Point mutations in a minibinder against MoaD

The target was molybdenum cofactor biosynthesis protein MoaD from Bacteroidota, and the binder was a helical miniprotein of 92 residues. All structures and binding outcomes described here were computed rather than measured.

Target sequence: MPTIKFTSNLKRFYPNLSPIHADCKTVKEAVDLIEQNYSGLKDYIVDENGSLRKHVNIFVGNQLIKDRKSLQDVLKDGDEVYVMQALSGG

Starting design: HPSLEELIEIEELQFEISIFILDALQEMQALVDESGSKKIEEAFKAASRKMISIFDEIFEDGNTPEELRKKGKEAGDVFKDFLDYVKEELNN

The predicted pose of the binder on its target:
Amino acid sequence: MPTIKFTSNLKRFYPNLSPIHADCKTVKEAVDLIEQNYSGLKDYIVDENGSLRKHVNIFVGNQLIKDRKSLQDVLKDGDEVYVMQALSGG
Amino acid sequence: HPSLEELIEIEELQFEISIFILDALQEMQALVDESGSKKIEEAFKAASRKMISIFDEIFEDGNTPEELRKKGKEAGDVFKDFLDYVKEELNN
């Protein structure tokens, strides 16, 4: 089962942010689950077209995802999905 | 406790360093992909772990601007060392 993890700076907006354990088959499904668990968080990750924002990185294991536009990278059991996002505090 | 000016400086440094790290990771991954080299891929795994660690450190409470500049230099050094390794590996 994949695990979705986040950079700690997102806790400023989501104090209860914690890893999500879910059977996501693609990175796109993982992002949709993020939004289901944390309303509004998807807007910090993807733009209005659903593409990964320029200053957002997503790792699957030890590699950055390949499909920043459609997020169709495949997830397997035991995969770690790590969402890195830079938020300006002011 | 820090002044308003110092808080602004801290936030600017946090943003600048985080953007640098995110961009550096994208560039390093592109070099891994272009190379097709397992050695360069393993170097990327090591470099990315260091970059992720620095990324988390810059957002910890209590950093001074001087400490943040040091962490920024450290991230720059990680990127430079990776680029030097790729250049050396591709020439041999």
């Amino acid at each position: 089962m994949p695990t979705i993890k986040f950079t700690s700076n997102l806790k400023r907006f989501y104090p209860n942010l914690s890893p999500i354990h879910a059977d996501c088959k693609t990175v796109k499904e993982a992002v949709d689950l993020i939004e289901q668990n944390y309303s509004g968080l998807k807007d910090y990750i993807v733009d209005e077209n659903g593409s990964l924002r320029k200053h957002v990185n997503i790792f699957v294991g030890n590699q950055l995802i390949k499909d920043r536009k459609s997020l169709q990278d495949v997830l397997k059991d035991g995969d770690e999905v790590y969402v890195m996002q830079a938020l300006s505090g002011g | 406790h820090p002044s308003l000016e110092e808080l602004i400086e801290i936030e600017e440094l946090q943003f600048e360093i985080s953007i640098f790290i995110l961009d550096a990771l994208q560039e390093m991954q592109a070099l891994v992909d272009e190379s097709g080299s397992k050695k360069i891929e393993e170097a990327f795994k090591a470099a990315s772990r260091k970059m992720i660690s620095i990324f988390d450190e810059i957002f910890e409470d209590g950093n001074t601007p001087e400490e943040l500049r040091k962490k920024g230099k450290e991230a720059g050094d990680v990127f430079k060392d990776f680029l030097d390794y790729v250049k050396e590996e591709l020439n041999n």

The starting design laid two helices against the target. From helix 1, L22 and L25 rested on a surface that included target N57, F59 and M84, while the binder's Q26 and Q29 hydrogen-bonded to the target backbone and its D33 formed a salt bridge with target K66. From helix 2, F44, S48 and I52 gathered around target F59, and the binder's F55 lay against target T7, M84 and A86. Each mutant was compared with the parent sequence, meaning the best design at that point.

1. The first mutant changed L to Y at position 22 in helix 1. The leucine sat against target H55, N57, M84 and A86, and its backbone hydrogen-bonded to N57. Predicted affinity fell sharply, and the mutant could not be placed reliably on the target. A site that enclosed a branched aliphatic side chain probably had too little room for a rigid ring and its hydroxyl.

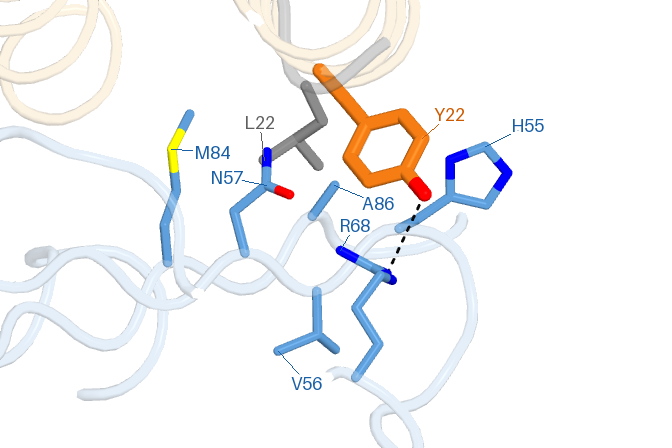
L to Y at position 22, with the old side chain in gray, the new one in orange, and target H55, V56, N57, R68, M84 and A86 in blue. Dashes in these pictures mark polar contacts in a single prediction; the text goes by what most predictions agree on, which may be fewer bonds.

2. Farther along helix 1, Q to F at position 29 replaced a glutamine that touched target Q63 and L64 and hydrogen-bonded to the L64 backbone. This mutant was far inferior by the score, with no dependable binding arrangement. Phenylalanine cannot supply that hydrogen bond, so it may have covered a polar backbone group while leaving it without a partner.

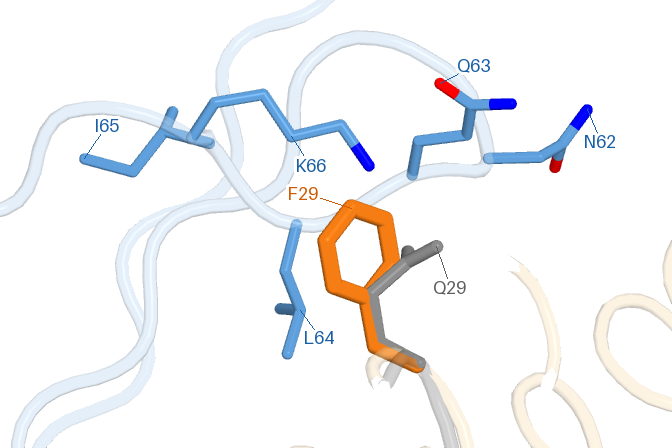
Q to F at position 29, overlaid on the parent's pose beside target N62, Q63, L64, I65 and K66.

3. The mutation L to A at position 25 shortened a helix 1 side chain that lay against target F59 and M84. It was expected to reduce affinity. Alanine still reached F59 but no longer M84. Elsewhere, binder I21 settled on target M84, binder F44 left target F59, and binder F44 and K45 both met target Q63. These adjustments apparently did not make up for the missing hydrophobic bulk.

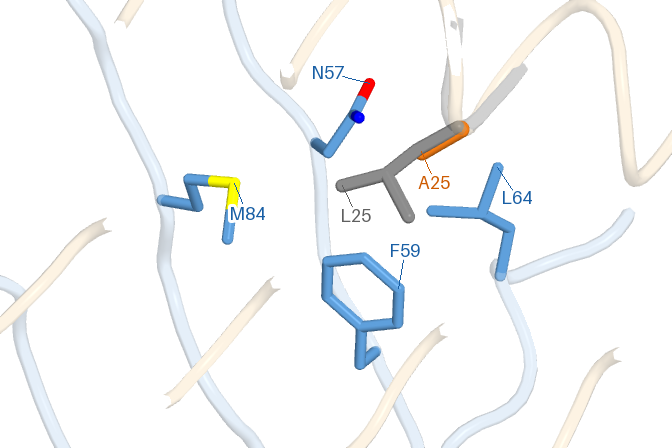
L to A at position 25, with target N57, F59, L64 and M84.

4. Early in helix 1, E to H at position 11 altered a glutamate that rested against G89, near the target's C terminus. Predicted affinity fell. The histidine only grazed target R12, while binder Q14 gained a hydrogen bond to that arginine. Losing the G89 contact, or a negative charge near R12, may have outweighed the new bond.

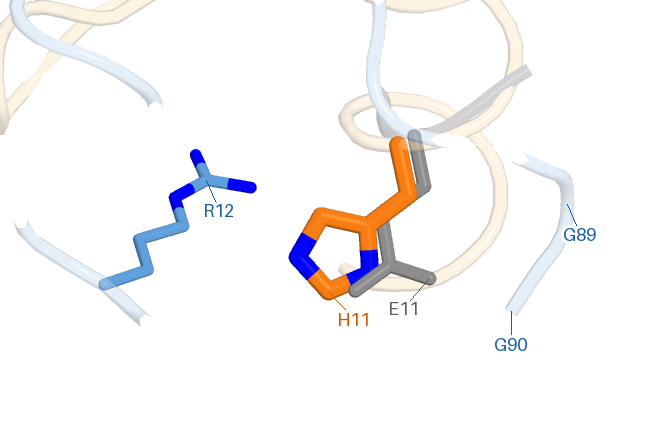
E to H at position 11, near target R12, G89 and G90.

5. Next came Q to F at position 26, where the helix 1 glutamine hydrogen-bonded to target N57 and to the backbone of target K54. The mutation was expected to reduce affinity greatly, and no trustworthy complex emerged. An amide can both donate and accept hydrogen bonds, and a bulky nonpolar ring was probably a poor substitute in this polar spot.

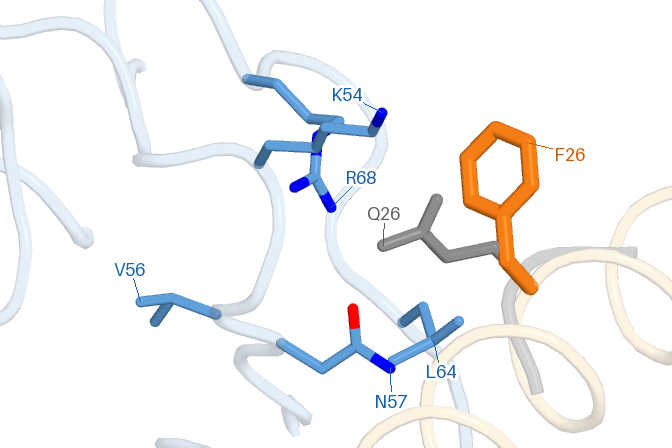
Q to F at position 26, among target K54, V56, N57, L64 and R68.

6. With I to W at position 21, the largest side chain replaced a helix 1 residue that only brushed target M84. Predicted affinity fell steeply, and the binder's placement became uncertain. The faint original contact did not explain so large a loss. The indole may have crowded neighboring interface residues or disturbed the binder's own packing, since a lightly engaged position does not necessarily have free space around it.

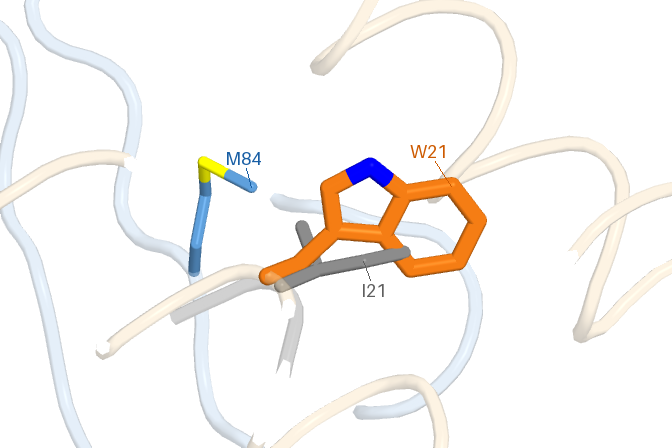
I to W at position 21, next to target M84.

7. In helix 2, F to L at position 44 removed a ring that leaned on target F59. By the score, the mutant was far inferior to the parent sequence. The leucine made no consistent contact with the target. Hydrophobic character alone seemed insufficient here, and the reach and flat face of phenylalanine were probably needed to meet the target's ring.

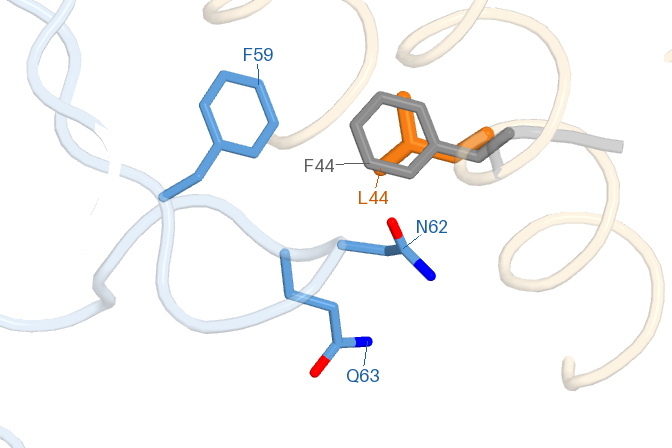
F to L at position 44, with target F59, N62 and Q63.

8. Also in helix 2, I to Q at position 52 changed a residue nestled against target F59, Y82 and M84. A large fall in predicted affinity followed, and the modelling gave no convincing pose. Those target side chains form a largely nonpolar patch, where an amide would probably give up its bonds to water and receive little in return.

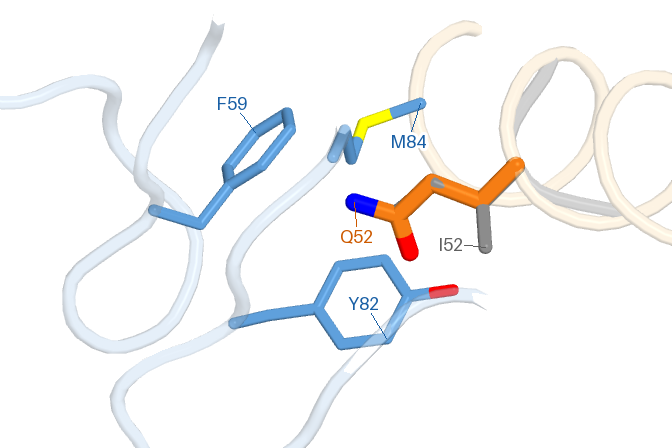
I to Q at position 52, overlaid on the parent's pose with target F59, Y82 and M84.

9. The mutation L to M at position 25 put a longer, unbranched side chain where leucine met target F59 and M84. It was inferior by the score. Methionine touched the same target residues, so the contacts did not account for the difference. It may have filled the space less snugly, or paid more to fix its flexible chain in one conformation.

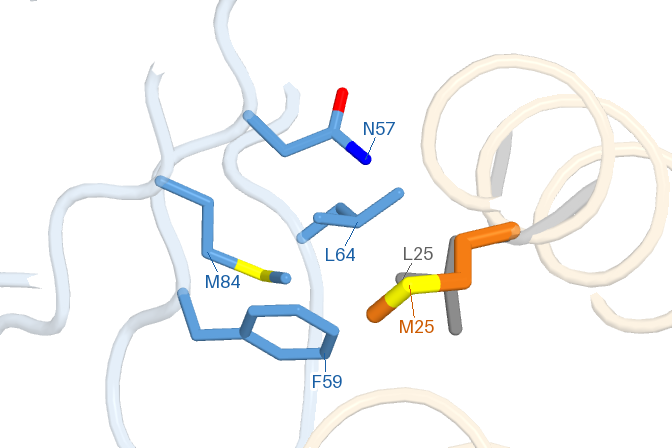
L to M at position 25, beside target N57, F59, L64 and M84.

10. Another mutant carried L to V at position 25, again replacing the leucine that covered target F59 and M84. Predicted affinity fell. Valine kept F59 and touched target L64 in place of M84, while binder E11 lost target G89 and binder F44 lost target F59. Like alanine, valine was probably too short to span the patch, and both mutations also disturbed the neighboring aromatic contact.

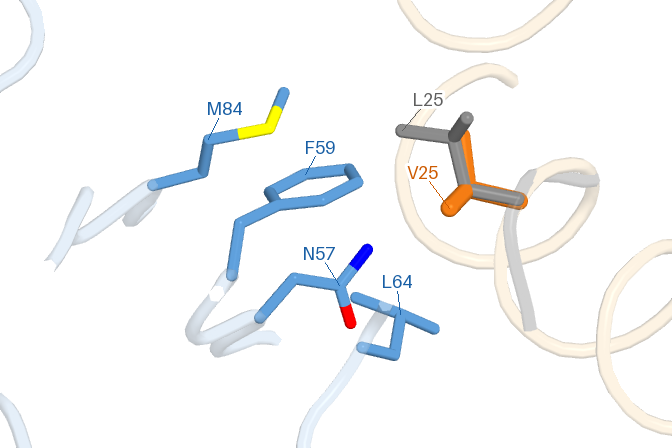
L to V at position 25, facing target N57, F59, L64 and M84.

11. The change of L to F at position 25 substituted an aromatic ring for the leucine against target F59 and M84. This was expected to reduce affinity severely, and no reliable bound structure was obtained. The ring was probably too large or rigid for the space. Together with the earlier mutations here, this suggested a site sensitive to both volume and shape.

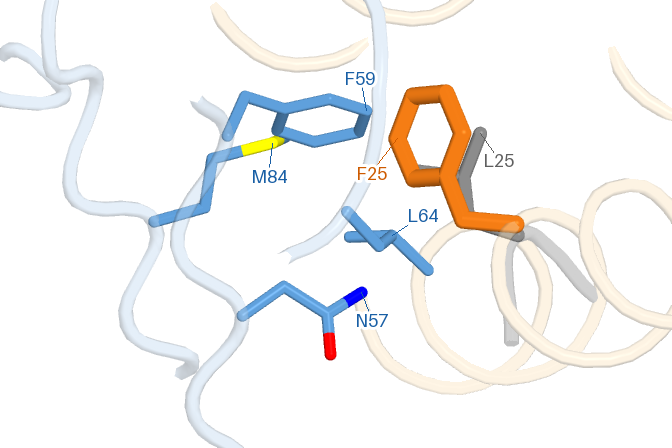
L to F at position 25, shown with target N57, F59, L64 and M84.

12. The mutation Q to Y at position 26 exchanged the amide that bonded to target N57 and the K54 backbone for a phenol. Predicted affinity fell far below that of the parent sequence, and the binding mode was left unresolved. Tyrosine can form hydrogen bonds, but its hydroxyl sits at the far end of a ring. As with phenylalanine, it probably could not reproduce the geometry of glutamine.

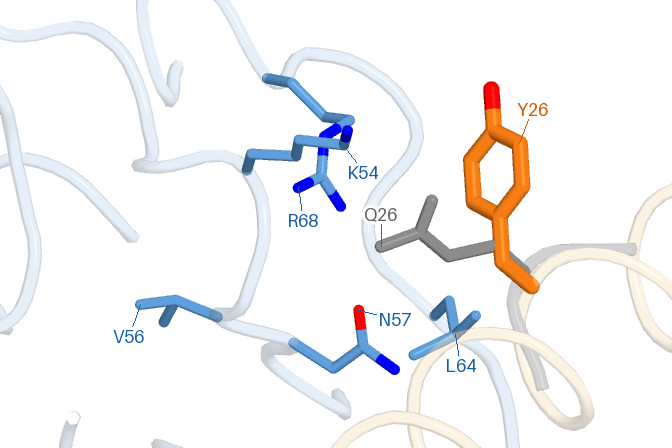
Q to Y at position 26, with target K54, V56, N57, L64 and R68.

13. In helix 2, D to E at position 56 lengthened an aspartate that only skimmed target T7, S8 and Y82. The mutation was expected to enhance affinity. Glutamate lay against T7 and hydrogen-bonded to Y82 and to both the side chain and backbone of S8. The extra methylene probably brought the carboxylate within bonding distance, with no change in charge. This mutant became the parent sequence.

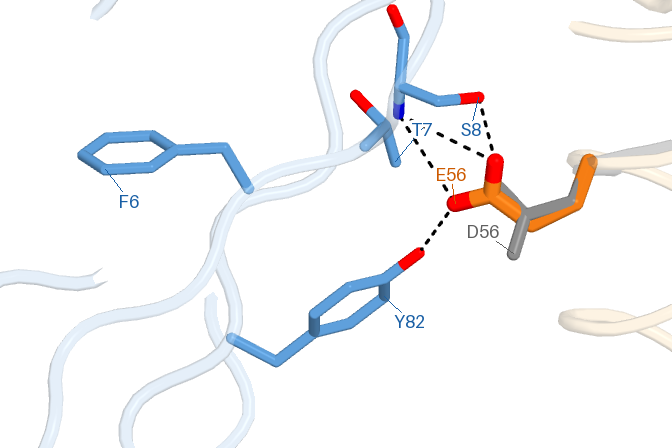
D to E at position 56, near target F6, T7, S8 and Y82.

14. On that background, K to I at position 45 replaced a helix 2 lysine that rested on target N62. Predicted affinity rose. Isoleucine kept the N62 contact, and binder Q29 gained a hydrogen bond to target Q63. A compact, uncharged side chain may have sat more easily against this target loop and helped the nearby polar groups align. The mutation was carried forward with E56 in the new parent sequence.

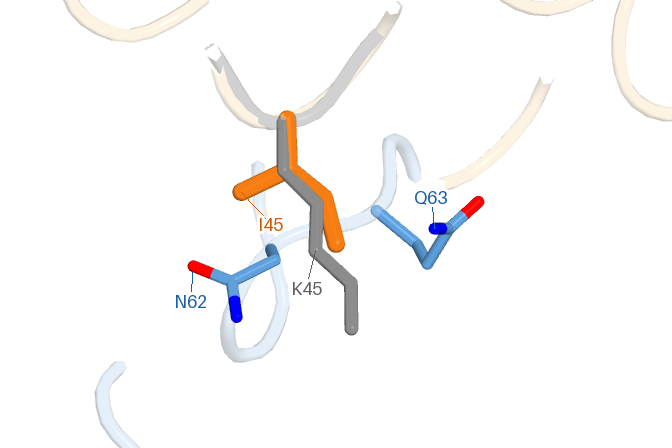
K to I at position 45, beside target N62 and Q63.

15. The mutation L to I at position 25 swapped the leucine on target F59 and M84 for its isomer. Predicted affinity was essentially unchanged. Isoleucine retained both partners and also reached target L64. A branched aliphatic side chain of leucine's size therefore seemed to suit the site, and the added contact brought no clear advantage. The parent sequence kept leucine.

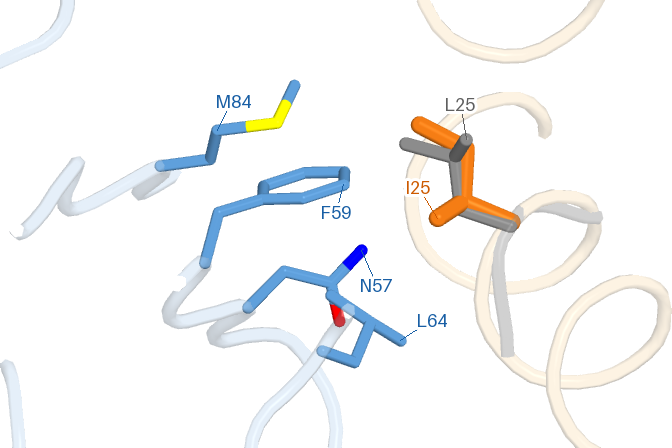
L to I at position 25, among target N57, F59, L64 and M84.

16. In helix 1, Q to N at position 14 shortened a glutamine that made only glancing contact with target R12. The mutant was comparable to the parent sequence by the score. Asparagine had no lasting contact with the target, but binder E11 formed a salt bridge with R12, and binder F15 gained contacts with target A86 and L87. Position 14 probably contributed little directly, and the nearby rearrangements gave no evident net benefit. The mutation was not retained.

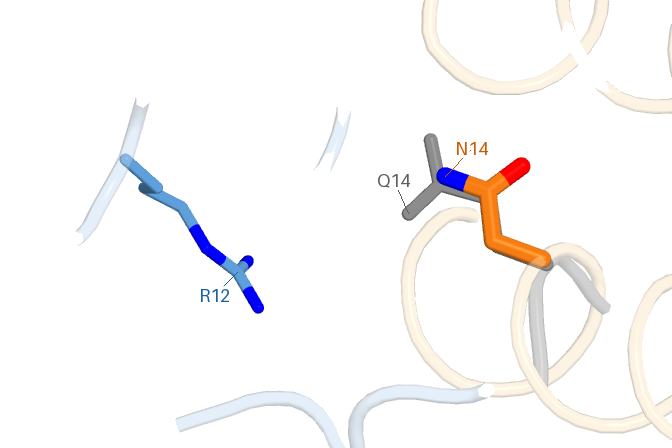
Q to N at position 14, next to target R12.

The best design overall combined D to E at position 56 with K to I at position 45. It was far superior to the starting design by the score, and its interface was predicted with confidence. The central packing remained, now accompanied by the hydrogen bonds from binder E56, a bond from binder Q29 to target Q63, and another from binder D23 to target H55.

Final design: HPSLEELIEIEELQFEISIFILDALQEMQALVDESGSKKIEEAFIAASRKMISIFEEIFEDGNTPEELRKKGKEAGDVFKDFLDYVKEELNN

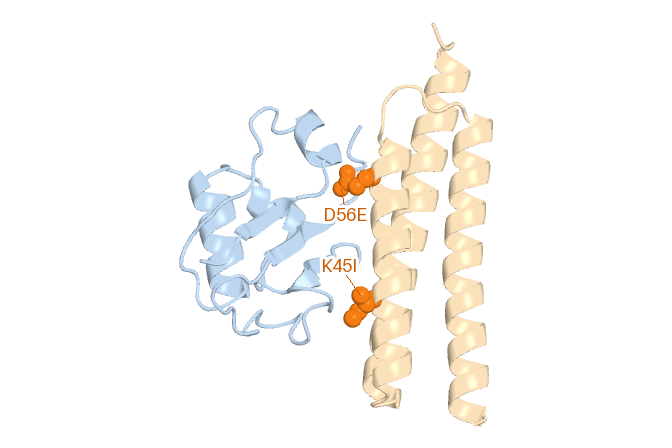
The whole final complex, with the target in pale blue, the binder in pale orange, and the mutated side chains I45 and E56 as orange spheres.

The predictions favored a binder that fitted closely over the nonpolar patch formed by target F59, Y82 and M84 and the residues beside it. On the binder, that meant leucine at position 22, leucine or isoleucine at 25, phenylalanine at 44 and a hydrophobic residue such as isoleucine at 52. Around this center, they favored polar side chains long enough to reach their partners: glutamines at 26 and 29 for the backbone of target K54 and L64, and glutamate at 56 for target S8 and Y82. Isoleucine was preferred to lysine at binder position 45, and glutamate to histidine at 11, while position 14 accepted either amide. The predictions argued against the aromatic replacements tried at 21, 22, 25, 26 and 29, against shorter or unbranched side chains at 25, and against removing the ring at 44 or placing a polar group at 52.